Side-chain edits to a minibinder against a MalT-like TPR protein

The site on this target, a MalT-like TPR region domain-containing protein from Hyphomonadaceae, poses a mixed chemical problem. Aromatic and aliphatic side chains lie among acidic and basic ones, on helices and glycine-containing loops. A binder must cover the nonpolar patches while accommodating nearby charges and backbone polar groups.

Target sequence: MAQIAMIEGRYEEAETYLLGALANVGIYYRPRGFDHLSYIADLAENRALADDFEGAQAYLDQAQTVIDQFHGEEGVWHPKLVMAEALLVAKRDGAEAGEAYLRESGMTSQIVSRSLIGSFGWERLGTLGVNTAAL

Starting binder, 89 residues: MSIVERYRRIKTPEEGAELLKDIIDNDLVEVLSDPDAARVFYELVENPEVVKFVLKKISLSKLEEALNLAPDEEAISKVAHLIYKKRKQ

Predicted complex (target, then binder):
Amino acid sequence: MAQIAMIEGRYEEAETYLLGALANVGIYYRPRGFDHLSYIADLAENRALADDFEGAQAYLDQAQTVIDQFHGEEGVWHPKLVMAEALLVAKRDGAEAGEAYLRESGMTSQIVSRSLIGSFGWERLGTLGVNTAAL
Amino acid sequence: MSIVERYRRIKTPEEGAELLKDIIDNDLVEVLSDPDAARVFYELVENPEVVKFVLKKISLSKLEEALNLAPDEEAISKVAHLIYKKRKQ
């Protein structure tokens, strides 16, 4: 639902859905917070698509708080957070910056093919000029 | 002996790494299909001392095979994170 709204440029509708989903996932984020991070990543992506770069960064900062709380020193490598940050960096700082971020993050086409997040996010990055074919 | 019973007997991070390696190499799908065994996997992979030792023991090719078998996004995330750390050694 939210991904369709984001694709169609209905960013306020997408955010309303995602905030509702985030509120309802509360019981799931106590042990590790992974599903909580997934919704925060979608919120960050949605803000980046809407050209609200400060809002996108705020959601990424919120994700870092969840990581610190539930994942400690080991941290987390979360594919949706990587994609959301890549999108923010590519839109704010340019395609070359976005590609550099992805290379440093460890994102690869193999990981994308295993994750549902890659179906639209990967295409968006390519449309922005990120050389996804080389990753 | 079950994954849960093996975990209860572990006394050192190095023993934890042996168990985590066995799970990743041989049993990942079965372990993650059982909530109690899955909890063991996540406790091990989220322990920095266990991860330190498992990275010395496990091959990159085995981690890449595990990435293809991981049944859900959280498991993919943890295996991908190990791959990232292995490549940075």

All structures and binding outcomes here come from computation, and none is measured. Each candidate is made from, and compared with, the best design so far, called the working design. Edits always refer to binder residues.

Candidate 1. E73→K, in helix 6, greatly reduces predicted binding. The glutamate rests against target F34 and hydrogen-bonds to target S115, whereas the lysine variant has no reliable modelled pose. Lysine reverses the charge and cannot accept a hydrogen bond, either of which could explain the loss. E73 stays.

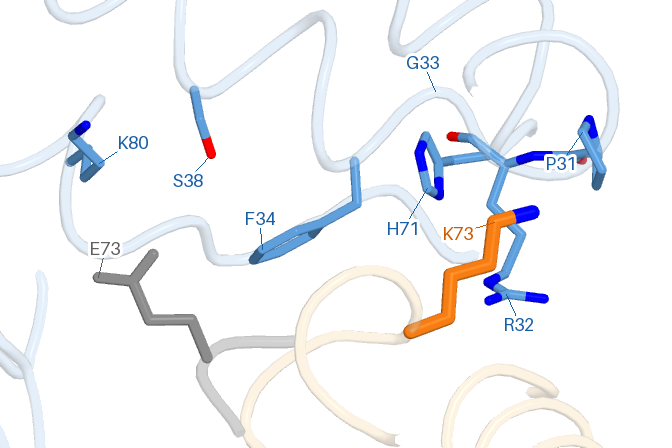
E73→K overlaid on the earlier pose near target R32, F34 and K80, with the old side chain gray, the new one orange and target residues blue. Here and below, any dashes link polar atoms that lie close in one sampled model; some don't hold up in repeat predictions, and the text doesn't count them.

Candidate 2. With I76→E, also in helix 6, predicted binding is sharply reduced. The isoleucine lies against target R114. Although glutamate could in principle pair with that arginine, no dependable complex emerges, suggesting that this position needs nonpolar contact with the side chain more than an opposite charge. The edit is dropped.

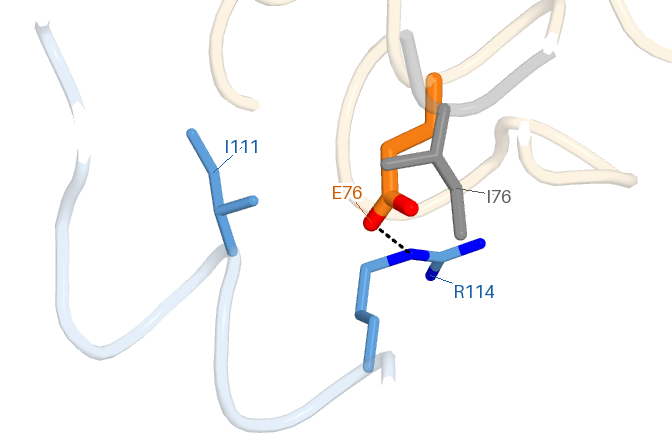
I76→E with target I111 and R114.

Candidate 3. E74→V, in helix 6, reduces predicted binding. The binder's glutamate forms a salt bridge with target R32 and touches target F34. Valine has no charge for that bridge and is less suited to a helix, and either may contribute to the uncertain placement of this variant. The starting sequence remains the working design.

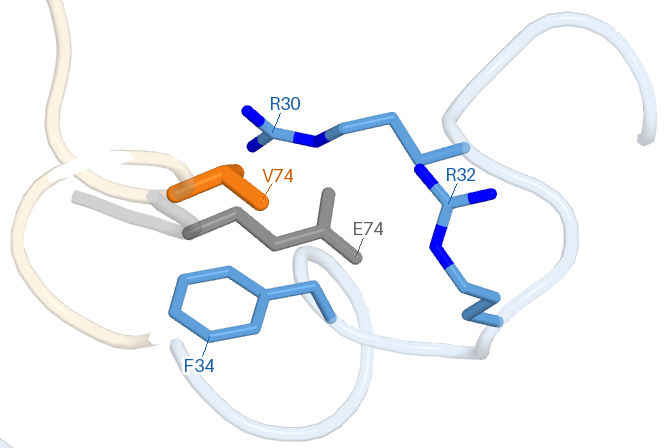
E74→V with target R30, R32 and F34.

Candidate 4. P48→Y in helix 4 and Y84→H in helix 6 together improve predicted binding. The pose shifts: position 48 moves from target E74 to target G72, and position 84 exchanges contact with target S105 for packing and a hydrogen bond with target W77. Binder E46 gains contact with target G33 and F34, including a hydrogen bond to the F34 backbone. Meanwhile, binder E74 and S77 leave F34, and binder N68 loses its hydrogen bond to target Q110. The new rings plausibly suit the exposed glycine and the tryptophan, but their contributions cannot be separated. Both edits enter the working design.

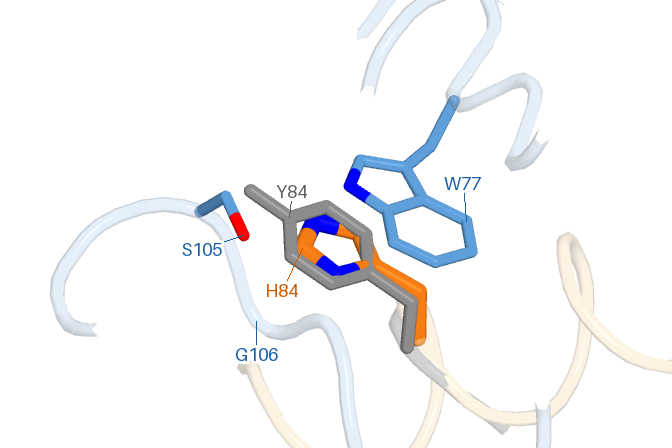
Y84→H with target W77, S105 and G106, the old binder overlaid on the new pose.

Candidate 5. Predicted binding is much reduced by A70→D, in the loop between helices 5 and 6. The alanine hydrogen-bonds to target R114 through its backbone. Aspartate has the same backbone groups, yet its pose is unresolved, so a larger, charged side chain may disturb the loop that presents them. Alanine is retained.

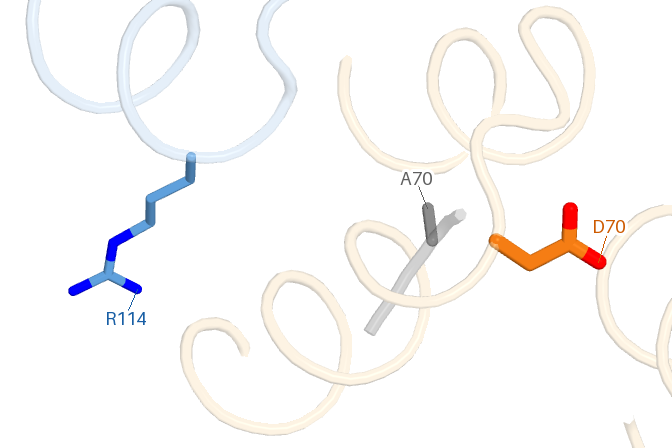
A70→D with target R114.

Candidate 6. Combining Y48→N in helix 4 with L67→A in helix 5 strongly reduces predicted binding. The tyrosine covers target G72, while the leucine packs against target Q110, I111 and R114 and makes a backbone hydrogen bond to R114. Both replacements remove nonpolar surface, a likely reason that no convincing pose is found, though their shares are unknown. Neither is kept.

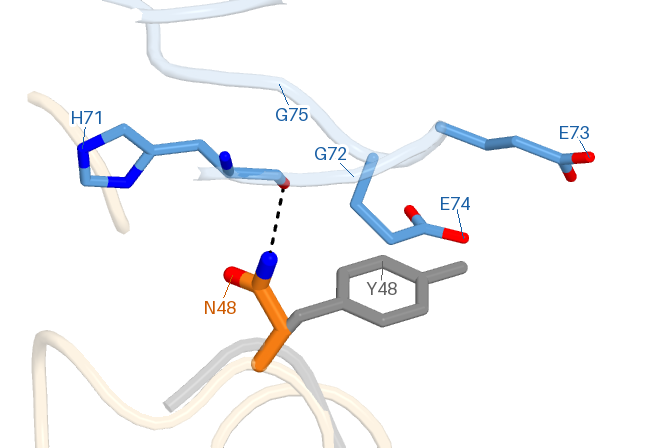
Y48→N with the target segment from H71 to G75.

Candidate 7. E64→S, in helix 5, leaves predicted binding greatly reduced. The glutamate leans on target Q110, and with serine the binder cannot be placed with confidence. Serine is shorter and less favorable in a helix, but the one contact does not readily explain so large an effect. The working design keeps E64.

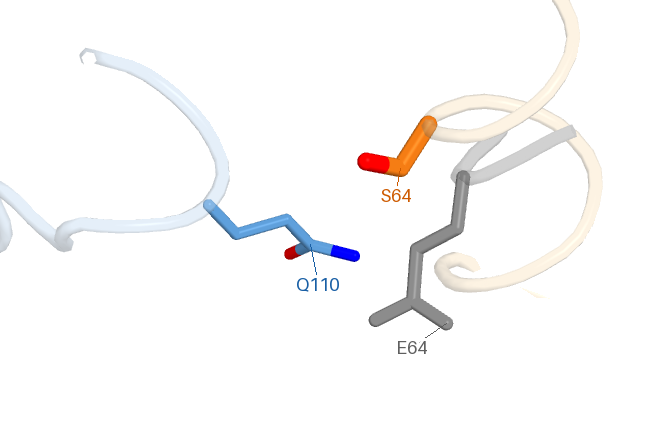
E64→S overlaid on the earlier pose beside target Q110.

Candidate 8. For the helix 6 pair I76→N and A80→Q, predicted binding is heavily reduced. I76 contacts target R114, and A80 sits against target P79 and I111. The edits introduce polar amides at both nonpolar contacts and add bulk at 80, and the resulting pose is unreliable. Either could be responsible, although the result agrees with the earlier loss on making position 76 polar. Both are discarded.

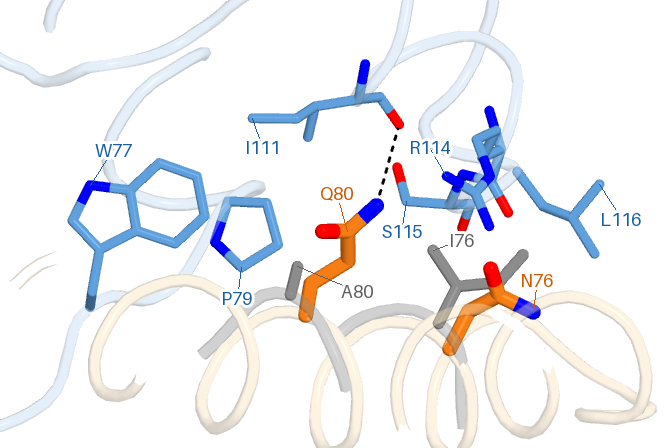
I76→N and A80→Q with target W77, P79, I111 and R114.

Candidate 9. N68→E, in helix 5, leaves predicted binding essentially unchanged. Both residues hydrogen-bond to target R114 through the backbone, and the added carboxylate finds no salt bridge. The side chain probably matters little to this contact. With no clear gain, the working design retains N68.

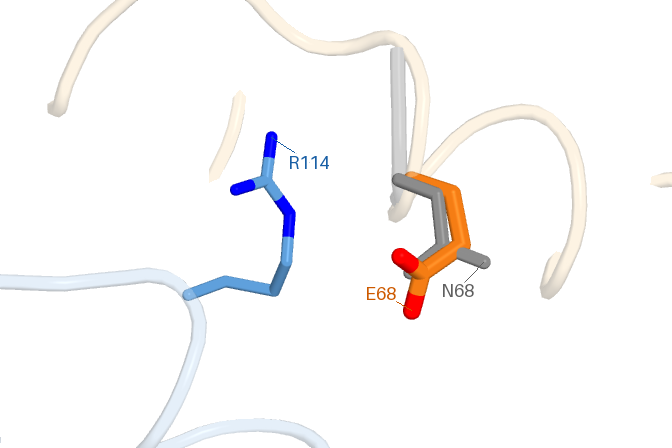
N68→E with target R114.

Candidate 10. E74→I and R87→V, both in helix 6, reduce predicted binding by a wide margin. In the working design, binder E74 lies near the like-charged target D35. Isoleucine removes that pairing and packs against target Y29, but valine gives up the hydrogen bond from R87 to target Q110. Binder Y48 gains a hydrogen bond to target H71, while binder E46 leaves target G33. The lost R87 bond may matter, as may placing two β-branched residues in one helix. Neither edit is adopted.

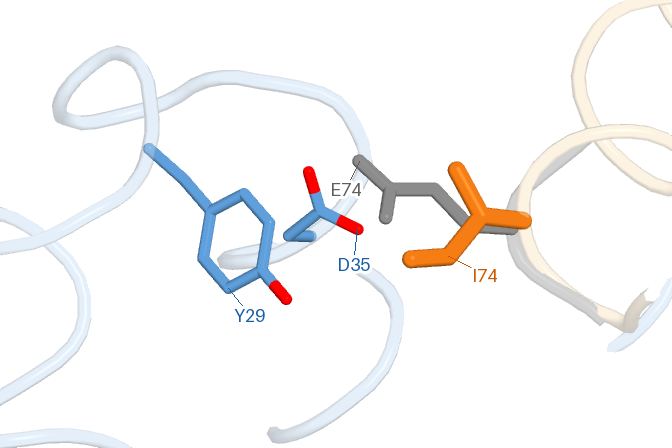
E74→I with target Y29 and D35.

Candidate 11. Predicted binding is reduced when E74→K accompanies S77→M in helix 6. Lysine turns the like-charge pairing with target D35 into a salt bridge, and methionine extends the serine's contact with target P79 to target K80. However, binder A80 loses P79 and binder E64 loses target Q110. The bulkier methionine may displace neighboring packing, but neither edit is tested alone here. The working design stands.

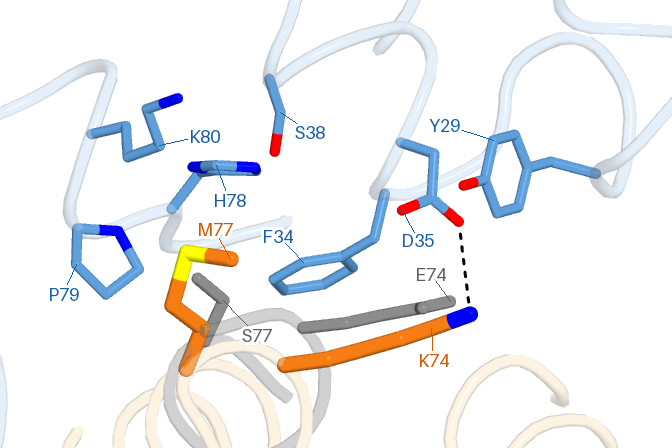
E74→K and S77→M with target D35, P79 and K80.

Candidate 12. Y48→K, in helix 4, greatly reduces predicted binding. Tyrosine covers target G72, whereas lysine only grazes target E73 and E74. The pose shifts, and binder E46 trades its contacts with target G33 and F34 for a salt bridge with target R32, while binder E74 and S77 return to F34. This partial return to the starting arrangement suggests that the ring helps hold the newer pose. Y48 stays.

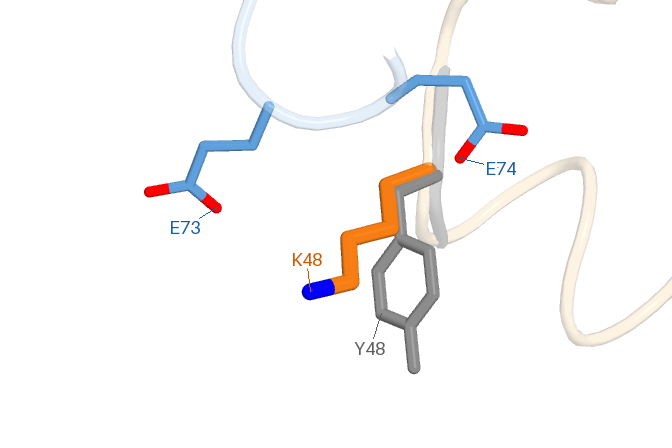
Y48→K with target E73 and E74, the old binder overlaid on the new pose.

Candidate 13. With K78→R in helix 6, predicted binding is improved. Arginine preserves the lysine's packing against target F34 and adds a salt bridge with target D35. Its longer reach and broad guanidinium group probably let it serve the ring and the adjacent carboxylate at once. R78 joins Y48 and H84 in the working design.

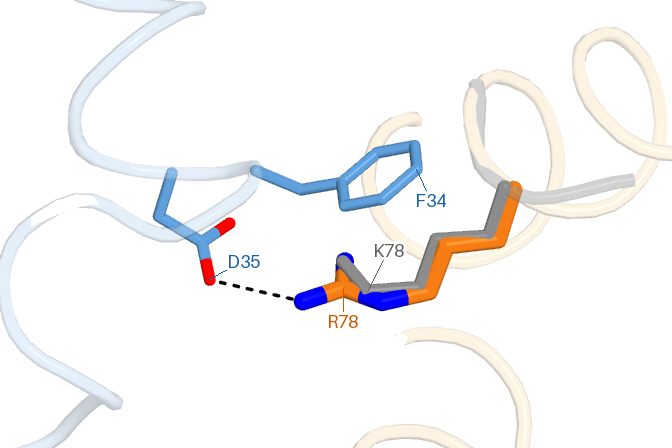
K78→R with target F34 and D35.

Candidate 14. E46→R, in helix 3, reduces predicted binding severely. The glutamate forms a salt bridge with target R30, packs against target F34 and hydrogen-bonds to its backbone. Arginine loses all of these and brings a positive charge close to R30. The pose shifts, adding contacts at target E73, E74 and Q110, but binder L67 stops packing against target R114 and binder E73 loses a salt bridge with target K80. Repulsion and the loss of a hydrogen-bond acceptor are plausible causes. The edit is set aside.

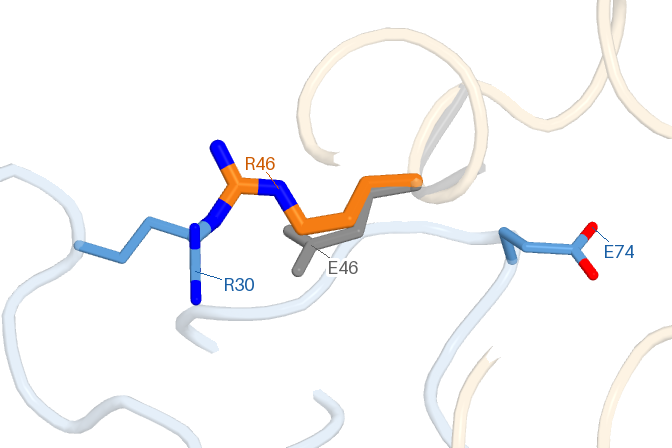
E46→R with target R30 and E74, the old binder overlaid on the new pose.

Candidate 15. Together, L67→M in helix 5 and K85→E in helix 6 leave predicted binding much reduced. Methionine keeps the leucine's contacts with target R114 but loses target Q110 and I111. K85 hydrogen-bonds to the backbone of target E74 and G75, whereas glutamate, which cannot donate to backbone carbonyls, has no lasting partner. The salt bridge between binder E73 and target K80 also disappears. Either edit could account for the loss, and neither is carried forward.

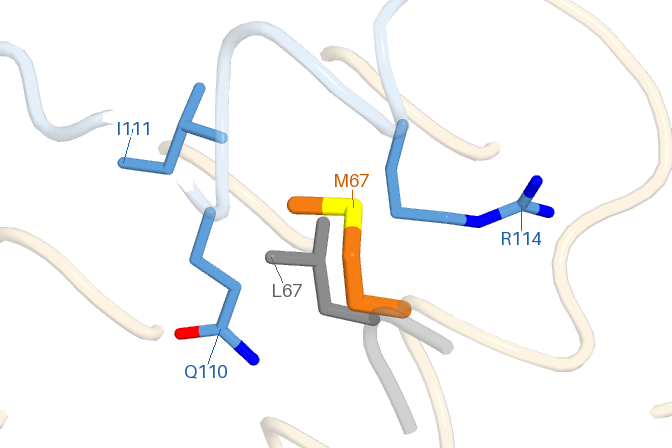
L67→M with target Q110, I111 and R114.

Candidate 16. The pairing of E46→V in helix 3 with E64→T in helix 5 sharply reduces predicted binding. No trustworthy pose remains to replace the contacts of E46 with target R30 and F34, or of E64 with target Q110. Valine's side chain cannot accept the F34 backbone hydrogen bond, but shortening position 64 is already unfavorable in candidate 7, so the cause is ambiguous. Both glutamates stay.

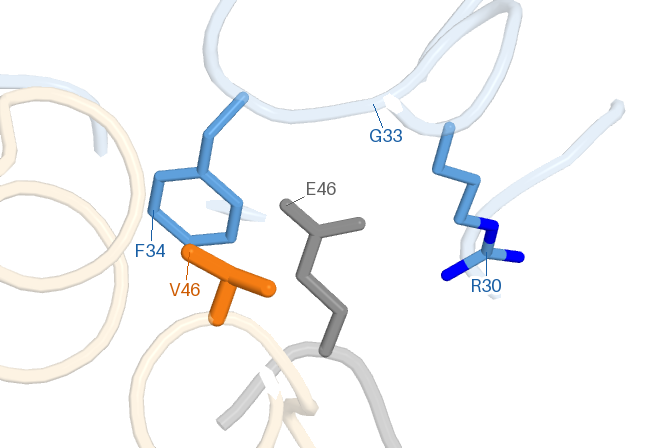
E46→V overlaid on the earlier pose near target R30, G33 and F34.

Candidate 17. E46→D, in helix 3, improves predicted binding. Aspartate keeps the packing and backbone hydrogen bond with target F34, although it loses the salt bridge with target R30 and lies near the like-charged target D35. Binder E73 exchanges its salt bridge with target K80 for packing and a hydrogen bond with target S115. Binder E64 leaves target Q110, and binder H84 loses its hydrogen bond to target W77. These mixed changes do not clearly explain the gain, but they suggest that the F34 backbone bond matters more than the R30 bridge. D46 enters the working design.

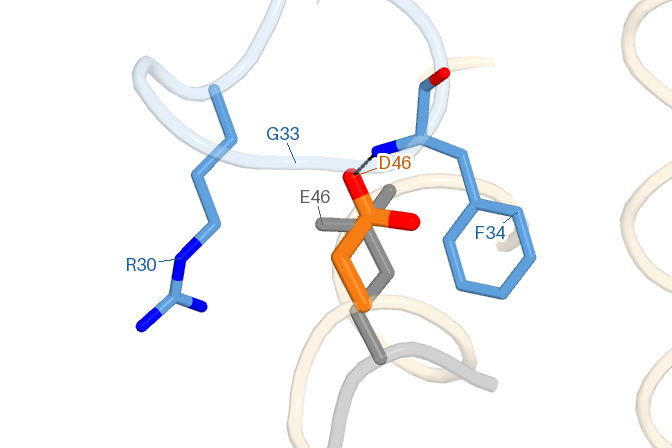
E46→D with target R30, G33 and F34.

Candidate 18. Predicted binding is greatly reduced by A80→R in helix 6. Alanine fits against target P79 and I111, while the arginine variant yields no credible arrangement. As with the glutamine tried here, a long polar side chain probably overfills a close nonpolar contact. A80 is retained.

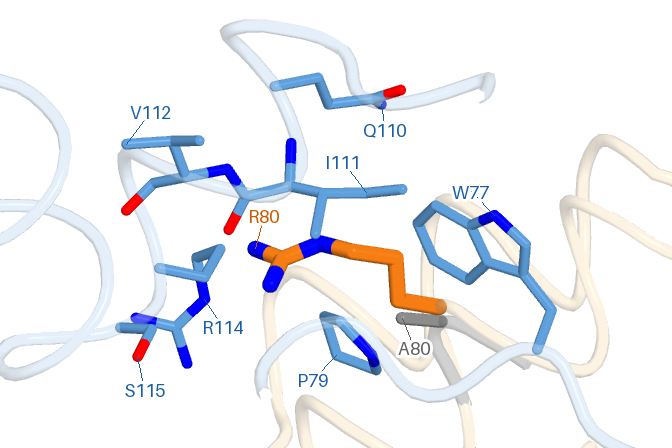
A80→R overlaid on the earlier pose near target W77, P79, I111 and R114.

Candidate 19. N47→Y, in the loop between helices 3 and 4, strongly reduces predicted binding. Asparagine only brushes target R30, and tyrosine makes no persistent target contact. Binder Y48 gains packing and a hydrogen bond with target E74, and binder E64 regains target Q110, but binder V45 and D46 lose their hold on target F34. The edit therefore seems to act indirectly, perhaps by reshaping the loop. N47 stays.

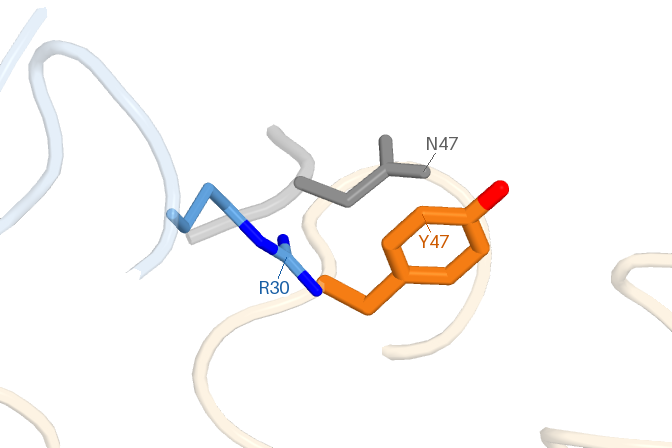
N47→Y with target R30.

The best design overall is candidate 17, which carries E46→D, P48→Y, K78→R and Y84→H. Its predicted binding is greatly improved over the start, and its interface is modelled with confidence.

Final sequence: MSIVERYRRIKTPEEGAELLKDIIDNDLVEVLSDPDAARVFYELVDNYEVVKFVLKKISLSKLEEALNLAPDEEAISRVAHLIHKKRKQ

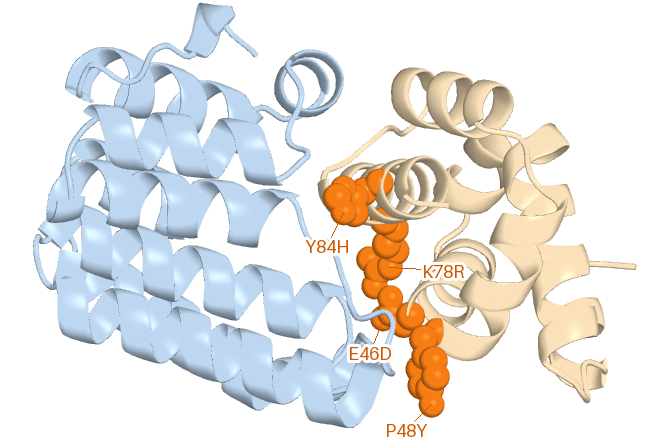
The final complex, with the target pale blue, the binder pale orange and side chains that differ from the start shown as orange spheres.

For this target, the predictions favor a binder that surrounds target F34, here with V45, D46, R78 and H81. Position 46 does best with a short carboxylate that bonds to the F34 backbone, and position 78 with an arginine that also reaches target D35. They favor an aromatic ring at 48 against target F70, H71 and G72. H84 lies against target W77, though its benefit is seen only together with Y48.

Around target P79, I111 and R114, the predictions favor leucine at 67, isoleucine at 76 and a small alanine at 80. The binder backbone at 67, 68 and 70 holds R114, and position 68 accepts either asparagine or glutamate. Binder E73 supplies hydrogen bonds to target S115 and the L116 backbone. Binder K85 bonds to the backbone of target E74 and G75, and binder R87 to target Q110, although both are edited only in pairs. No tested replacement improves on the binder's E64 or E74.

The predictions disfavor positive charge at 46, 48 or 73, polar residues at 76, long polar side chains at 80, and bulkier residues at loop positions 47 and 70. An opposite charge nearby is not enough to justify an edit: the one new salt bridge from an edited residue that accompanies a predicted gain, at 78, also preserves the existing packing.